Side-chain requirements of an antibody Fv modelled against a bivalve acylphosphatase

A tryptophan, the last residue of the chain, is the most distinctive feature of the site examined on this acylphosphatase from Pteriomorphia. It ends a tail that, together with a helix and nearby loops, formed the surface in question. All structures and binding effects described here were computed, and none was measured.

The target sequence was: MAYQRFISVDFELCGNVQGVAMKPYTYVEANKIGVVGKMMNTEKGTIRGTIQGNKSQIENMKNYLVTRGSPYSSVSKATFYNEHEVVHREFSKFTIDPTDW

The starting antibody Fv was: VH: EVKLQESGGGLVQPGGSLKLSCATSGFTFRRYSMYWVRQTPEKRLEWVAYIMPGVGYTYYPDTVKGRFTISRDNAKNTLYLQMSRLKSEDTAMYYCARRGSNGEISYWGQGTTVTVSS VL: DIVLTQSPSSLSASLGDTITITCHASQNLDGYISWYQQKPGNIPKLLIYKASNLGTGVPSRFSGSGSGTGFTLTISSLQPEDIATYYCQQSDVFSATFGGGTKLEIK

Computed backbone of the complex, before any changes:
């Protein structure tokens, strides 16, 4: 493959996902997998974010978000949307805000 | 009422070890990130250990990495700091601290003094 | 690592004055900065969180402002009980970096 292609995917997670350390555990896993992006709590009790990486990285990250999360989280629904190719990754790292853990 | 109470400080020789404890009450301990923060004799404040909620990953500044180990016992609502290979620059008041929702520290213990003297 | 530069390191002022203390960060903090008061012999007390929000029980003569890399604590109508050292603190994912402190004396 002459060029590396990156995929950008937005997500929203429903369930018992706020106040259960989901963001910091996901930060650690995202860095292990090698995706960049962001995540944040929403006012409606969900988590929203963006992940970017190659196809394998995105598949691994989606699986983590759907099946694992934190030791105390329970994801009842995961929605992935706005999936598209990007020429460059639009984040330098995976970030979380330091709030609402 | 949130309470944090450190214990286990004392006088120790360089190269020695010491284990600090912090008894907590008044909140759901396992759901909070915790810090150990020290205050040097020069009155500088420095975080020295961080632990995530739950069984939690741990993080340290380079100044203590490899020498200090933070841990927690969620069943006993107790935070620990194991300090090894202590140096004179580790002399400080050590505070147990609860990380708040915006990364602030609203709750500090009273501190326990560690003195490392040759 | 984020470096916080707090100035001045010490300050002497009169009762009733308004004073400012500044904290400069080496990176954009997105407003995740806190301010603490430590009176002699006491533990630190939270004054301001997330740049401008007052902590519980903090008098309104304390205020915080700033964005990006520059942040300010303002104390208006100085009172005798404001004799203390003041610290800024940055919040990152795991680290909690403190500024060097500002010792306030009232003449």
């Amino acid at each position: 493959m002459a060029y590396q292609r990156f995929i950008s995917v937005d997500f929203e997670l429903c369930g018992n996902v706020q106040g259960v350390a989901m963001k910091p555990y996901t930060y650690v896993e995202a860095n292990k997998i090698g995706v960049v992006g962001k995540m944040m709590n929403t006012e409606k009790g969900t988590i929203r974010g963006t992940i970017q990486g190659n196809k394998s990285q995105i598949e691994n990250m989606k699986n983590y978000l759907v099946t694992r999360g934190s030791p105390y989280s329970s994801v009842s629904k995961a929605t992935f949307y706005n999936e598209h190719e990007v020429v460059h990754r639009e984040f330098s790292k995976f970030t979380i805000d330091p709030t609402d853990w | 009422e949130v309470k944090l109470q450190e214990s286990g400080g004392g006088l120790v020789q360089p190269g020695g070890s010491l284990k600090l404890s912090c008894a907590t009450s008044g909140f759901t301990f396992r759901r909070y990130s915790m810090y150990w923060v020290r205050q040097t004799p020069e009155k500088r404040l420095e975080w020295v250990a961080y632990i995530m909620p739950g069984v939690g990953y741990t993080y340290y500044p380079d100044t203590v990495k490899g020498r200090f180990t933070i841990s927690r016992d969620n069943a006993k609502n107790t935070l620990y700091l194991q300090m090894s290979r202590l140096k004179s620059e580790d002399t400080a008041m050590y505070y147990c601290a609860r990380r708040g929702s915006n990364g602030e520290i609203s709750y500090w213990g009273q501190g326990t003094t560690v003195t490392v003297s040759s | 690592d984020i470096v916080l530069t707090q100035s001045p390191s010490s300050l002497s002022a009169s009762l009733g004055d308004t004073i400012t203390i500044t904290c400069h960060a080496s990176q954009n903090l997105d407003g995740y900065i806190s301010w603490y008061q430590q009176k002699p012999g006491n533990i630190p007390k939270l004054l301001i969180y997330k740049a401008s929000n007052l902590g519980t029980g903090v008098p309104s003569r304390f205020s915080g402002s700033g964005s990006g890399t520059g942040f300010t604590l303002t104390i208006s109508s100085l009172q005798p009980e404001d004799i203390a050292t003041y610290y800024c603190q940055q919040s990152d994912v795991f680290s909690a970096t403190f500024g060097g402190g500002t010792k306030l004396e009232i003449k």

Binder residues carry H: or L: for the heavy or light chain, and target residues carry no prefix. Numbering runs sequentially along each chain rather than by an antibody convention. Each mutant was made from, and compared with, the running best, initially the starting design, whose placement on the target was uncertain.

Binding was examined first for the mutant combining H:R30S, H:R99E and L:F94L, and the predicted result was a loss. The edits removed positive charge from CDR-H1, reversed a charge in CDR-H3 and took an aromatic ring from CDR-L3. Neither design docked reliably, so no contact could explain the difference.

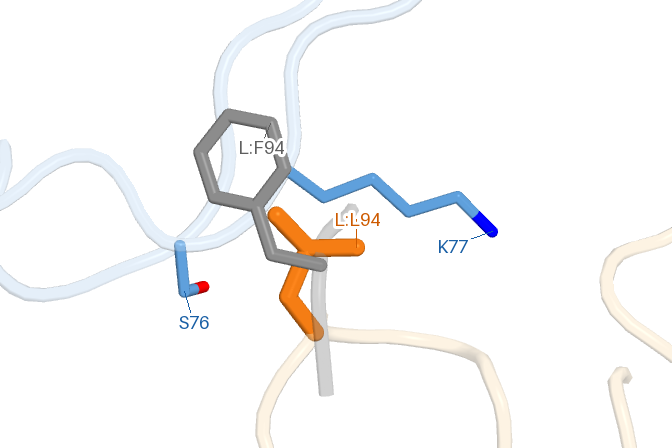
L:F94L is shown near S76 and K77, with the old binder laid onto the new pose, the old side chain gray, the new one orange and target residues blue. Each close-up shows one of several predicted models, with close polar atoms joined by dashes; a bond that most other predictions lack is treated as absent in the text.

Put simply, H:R99K was predicted to make the binder stick less tightly. Lysine kept the charge but lacked arginine's flat, hydrogen-bonding guanidinium group. With the pose still unsettled, the importance of that difference was unclear.

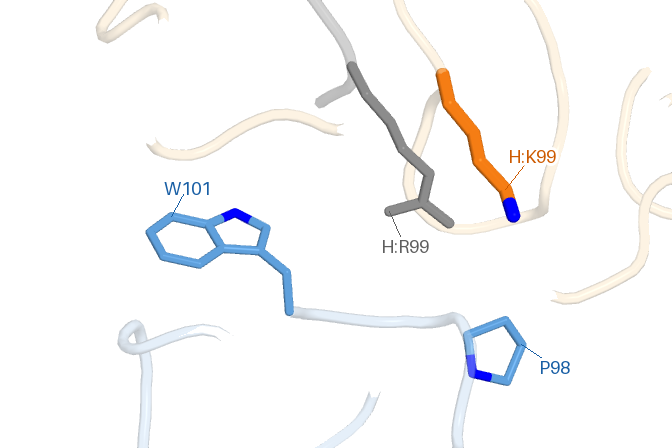
H:R99K is shown with target P98 and W101.

The complex with the H:Y50H mutant was computed to bind less tightly than the running best. This CDR-H2 edit introduced a smaller, more polar ring, but there was again no dependable interface from which to read a cause.

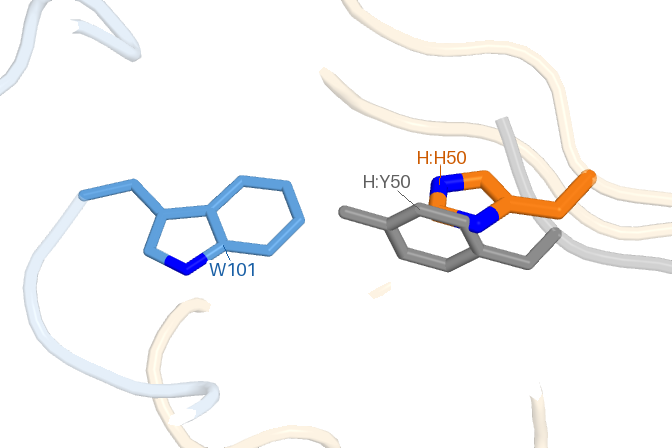
H:Y50H is shown with target W101.

For H:Y59N, H:G100K and L:D92T together, the modelled result was a loss. They removed a ring from CDR-H2, added a charge to CDR-H3 and removed one from CDR-L3. Docking remained ambiguous, and their effects could not be separated.

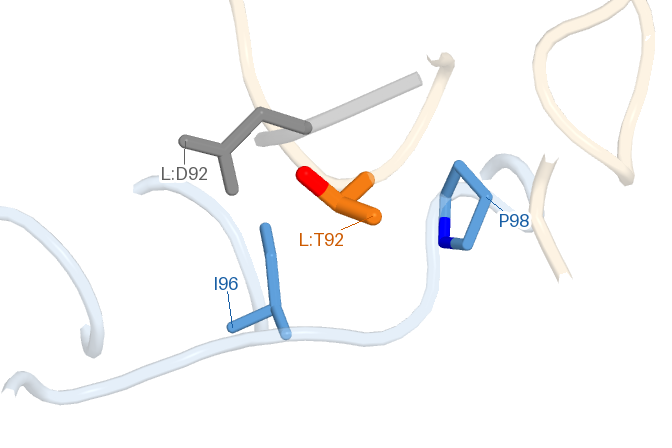
L:D92T is shown near I96 and P98, with the old binder laid onto the new pose.

H:R99F with H:G103V was expected to loosen the binder's hold. Both placed hydrophobic side chains in CDR-H3, yet no definite binding mode emerged. The starting design therefore remained the running best.

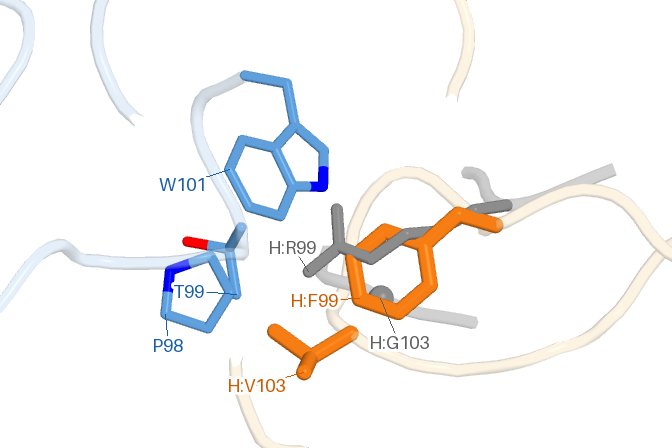
H:R99F and H:G103V are shown with target P98, T99 and W101.

The mutant carrying H:N102G and H:G103A was predicted to bind far more tightly than the running best. A well-defined complex appeared, although H:G102 only grazed T99 and H:A103 only brushed P98. Such light contacts seemed insufficient to explain the gain. Shifting the flexible glycine by one position may instead have let CDR-H3 fit against the target's tail. Both edits were carried forward, with their separate contributions unknown.

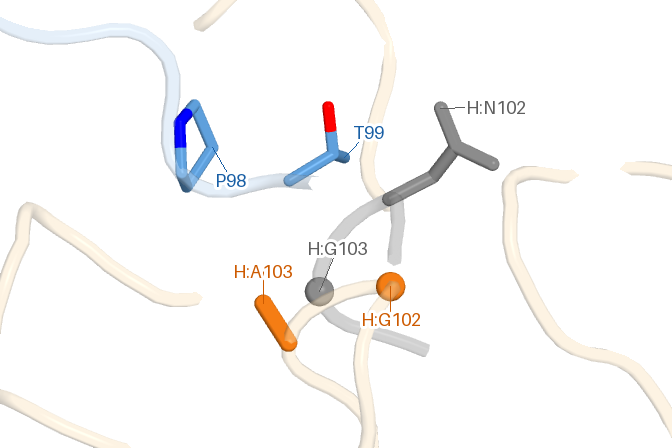
H:N102G and H:G103A are shown with target P98 and T99.

When binding was computed for H:R99I, the result was a large loss. In the running best, H:R99 donated a hydrogen bond to the backbone of P98 and lay against W101. Isoleucine, shorter and without a side-chain donor, could not make that bond, and the mutant no longer docked reliably. The arginine thus appeared to anchor the tail.

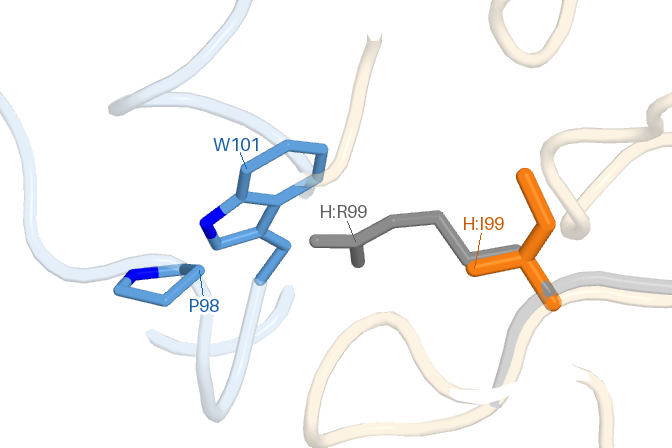
H:R99I is shown with P98 and W101, the mutant laid onto the earlier design's pose.

L:Y32R with L:F94P was predicted to make the binder stick far less tightly. L:Y32, in CDR-L1, had hydrogen-bonded to D97 and rested on P98 and T99, while L:F94 had packed against P24, Y27, V28 and W101. With both rings gone, the pose became uncertain. Either edit could have been responsible, but an arginine in place of D97's partner did not rescue the pair.

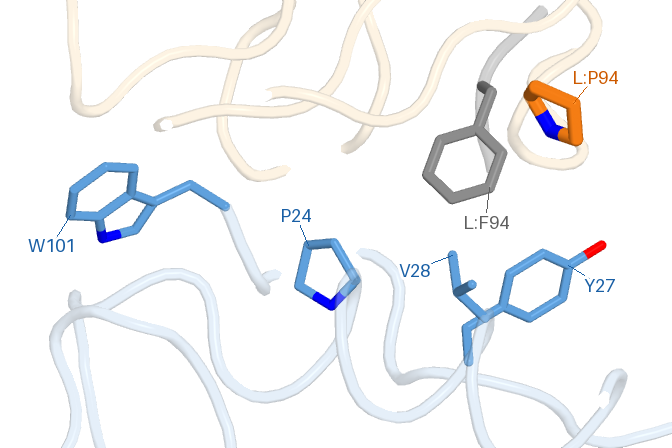
L:F94P is shown with target P24, Y27, V28 and W101.

The modelled complex with H:A103F bound far less tightly than the running best. The alanine had only just reached P98, which might have suggested space to fill, but phenylalanine left the binder without a settled pose. The position probably had too little room for a ring.

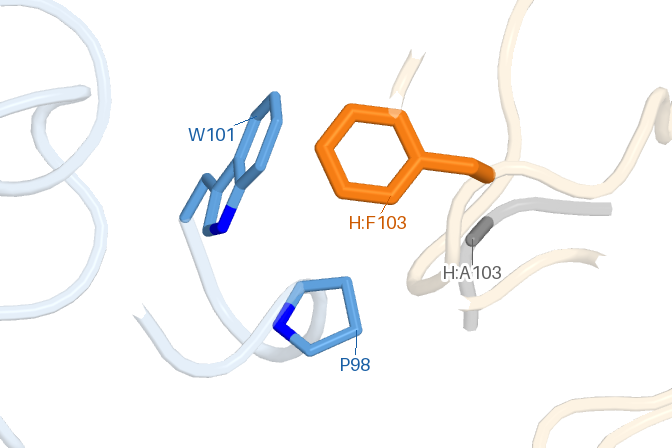
H:A103F is shown with P98 and W101, the mutant laid onto the earlier design's pose.

For H:Y57H, H:Y59F and L:S91V, the predicted result was a gain over the running best. In CDR-H2, H:H57 kept the tyrosine's packing on Y25 and V28 but lost its hydrogen bond to K32, and H:F59 turned a glancing contact with V28 into a firm one. In CDR-L3, L:V91 packed against P98, where serine had made no lasting contact, and H:A103 also settled onto that proline. Better burial of nonpolar surface plausibly outweighed the lost bond. All three edits were kept, though none could be credited alone.

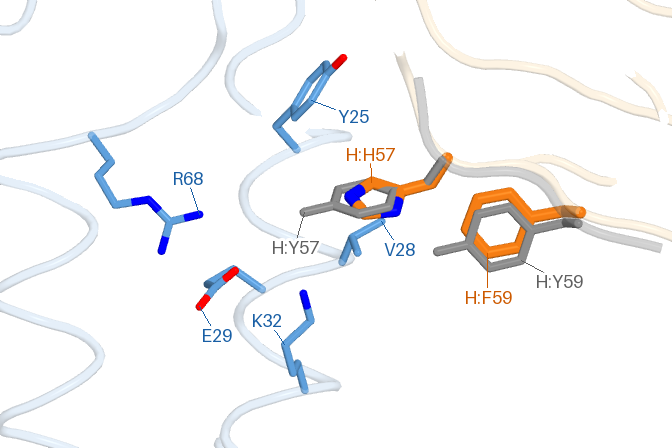
H:Y57H and H:Y59F are shown with target Y25, V28, E29, K32 and R68.

In the prediction, H:R99S made the binder stick far less tightly. Serine retained neither the bond to P98 nor the packing on W101. New backbone-to-backbone hydrogen bonds, from H:S101 to W101 and from H:A103 to P98, did not compensate. The position seemed to need arginine's combination of reach, flat surface and donors.

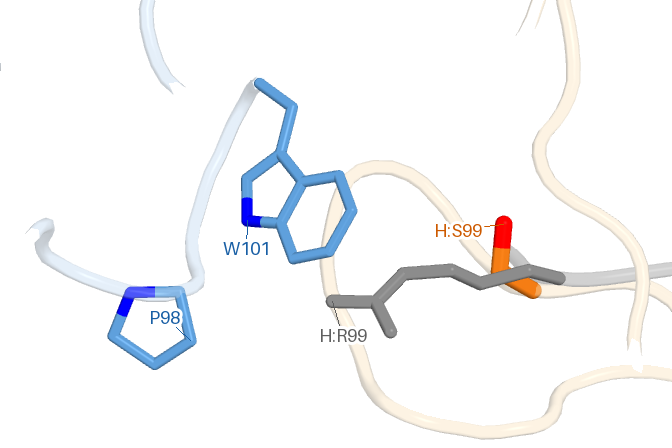
H:R99S is shown with target P98 and W101.

The complex with H:R30G was computed to bind more tightly than the running best. Arginine and glycine both hydrogen-bonded to Y72 through their backbone, so the contacts did not explain the gain, although they suggested that the long side chain was dispensable. This edit was carried forward.

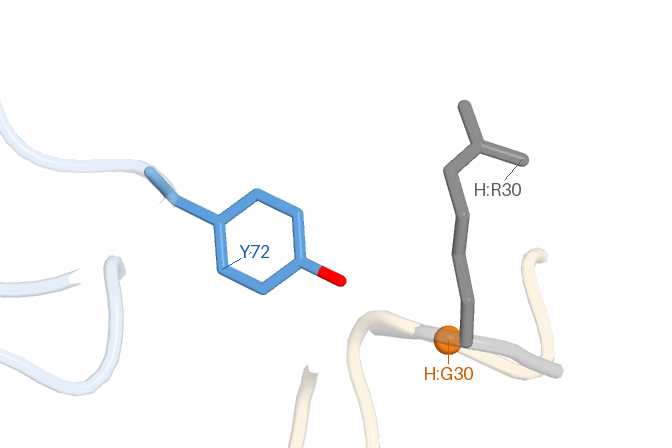
H:R30G is shown with target Y72.

Binding was examined for H:R31V with H:P53M, and the predicted result was a large loss. Valine gave up the packing of H:R31 on Y72. In CDR-H2, methionine preserved the proline's contact with A21 and its backbone bond to Y25, and also reached W101. Nearby, H:V55 gained packing on Y25 while H:M52 lost V28. The release of Y72 or a reshaped CDR-H2 may have cost more than the new contacts returned.

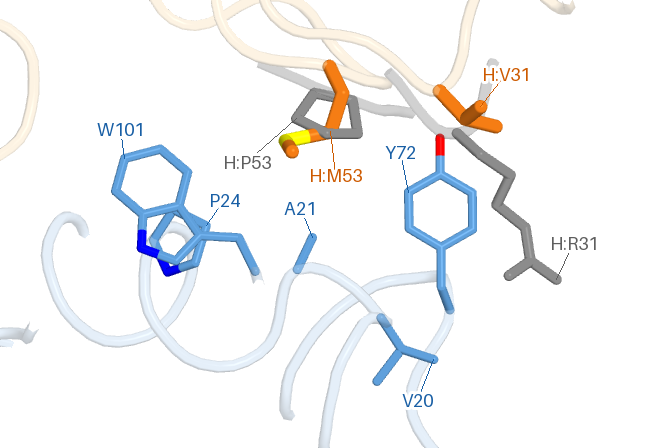
H:P53M and H:R31V are shown with target V20, A21, P24, Y72 and W101.

H:P53N with H:G54S was expected to weaken the binder's grip greatly. The proline's packing on A21 and backbone bond to Y25 dwindled to faint contacts, as did the backbone bond from H:G54 to Y72. H:G30 also lost its bond to Y72. Rigid proline followed by flexible glycine probably shaped a turn that presented the backbone to these tyrosines.

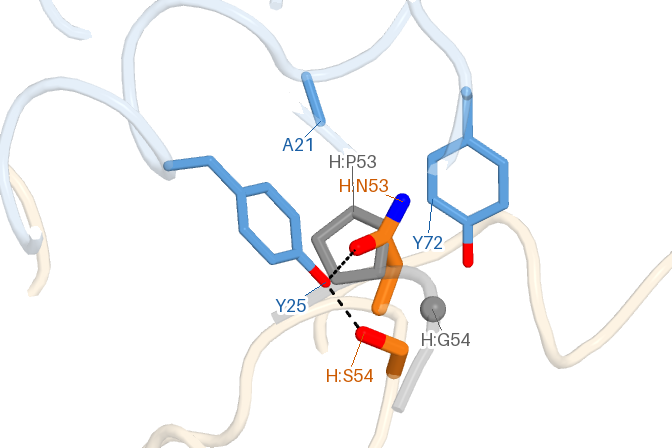
H:P53N and H:G54S are shown with target A21, Y25 and Y72.

The mutant combining H:P53M, L:V91Y and L:F94V was predicted to bind far less tightly than the running best. The original residues had held A21 and Y25, P98, and the patch around W101, respectively, whereas the mutant had no reliable pose. Tyrosine may have crowded P98, and valine may have been too small to replace L:F94, but the causes were not separable.

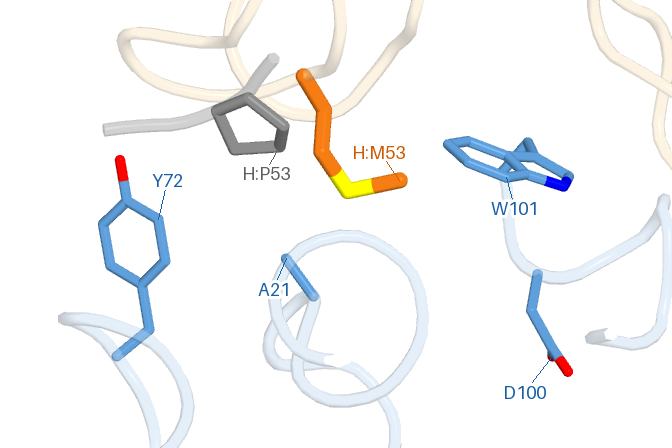
H:P53M is shown with target A21, Y72, D100 and W101.

For H:S33W, H:H57Y and L:F94I, the computed result was a large loss. In CDR-H1, H:W33 packed on P24 and W101, where serine had merely skimmed W101. H:Y57 added packing on Y25 and a hydrogen bond to E29 to the histidine's contact with V28. However, L:I94 kept only a marginal contact with Y27, and H:A103 lost its packing on P98. Loss of the phenylalanine's broad contact was a plausible cause, although crowding by the new tryptophan could not be excluded.

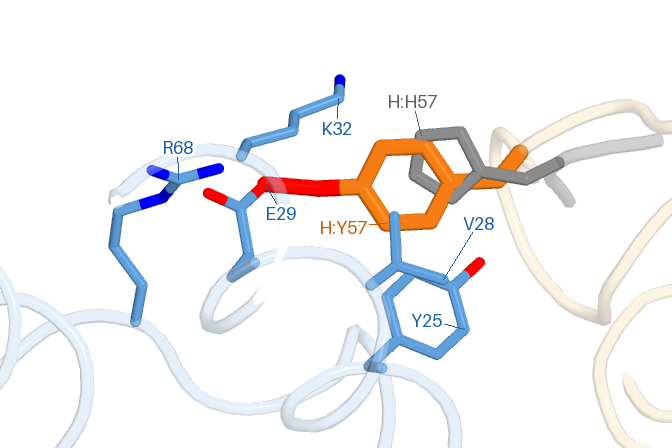
H:H57Y is shown with target Y25, V28, E29, K32 and R68.

The best design overall carried H:R30G, H:Y57H, H:Y59F, H:N102G, H:G103A and L:S91V. It had a well-defined modelled interface and was predicted to bind far more tightly than the starting design.

Its sequence was: VH: EVKLQESGGGLVQPGGSLKLSCATSGFTFGRYSMYWVRQTPEKRLEWVAYIMPGVGHTFYPDTVKGRFTISRDNAKNTLYLQMSRLKSEDTAMYYCARRGSGAEISYWGQGTTVTVSS VL: DIVLTQSPSSLSASLGDTITITCHASQNLDGYISWYQQKPGNIPKLLIYKASNLGTGVPSRFSGSGSGTGFTLTISSLQPEDIATYYCQQVDVFSATFGGGTKLEIK

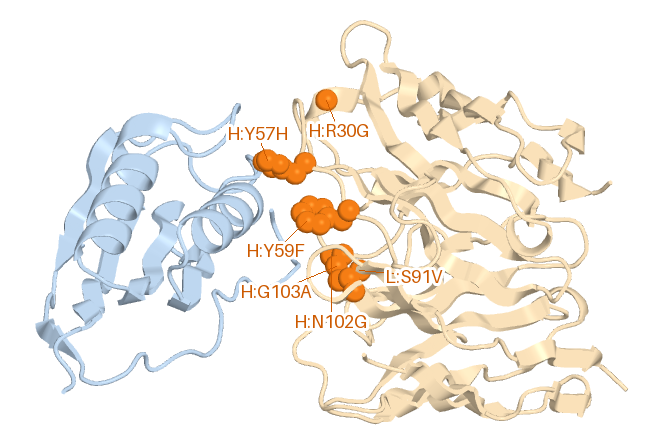
The whole final complex is shown with the target pale blue, the binder pale orange and side chains that differ from the start as orange spheres.

The predictions favored a binder that held the target's tail and helix together. At the tail, they favored arginine at H:99 to bond with the backbone of P98 and lie against W101, with compact nonpolar residues at H:103 and L:91 against P98. Glycine at H:102, a backbone bond from H:S101 to D100, and L:Y32 against T99 accompanied these contacts. Between tail and helix, they favored phenylalanine at L:94, spanning P24, Y27, V28 and W101, beside L:V93 on Y27, I96 and W101.

Along the helix, the preferred design offered nonpolar or ring surfaces, with H:M52 on P24, Y25 and V28, and H:H57 on V28. The tyrosines were held largely by backbone hydrogen bonds, from H:P53 and H:G56 to Y25 and from H:G30 and H:G54 to Y72, on which H:R31 also packed. The predictions argued most directly against replacing H:R99 or placing a bulky ring at H:103. Replacing L:F94 or H:P53 was also consistently unfavorable, though tested only alongside other edits, and contacts added elsewhere did not rescue those mutants.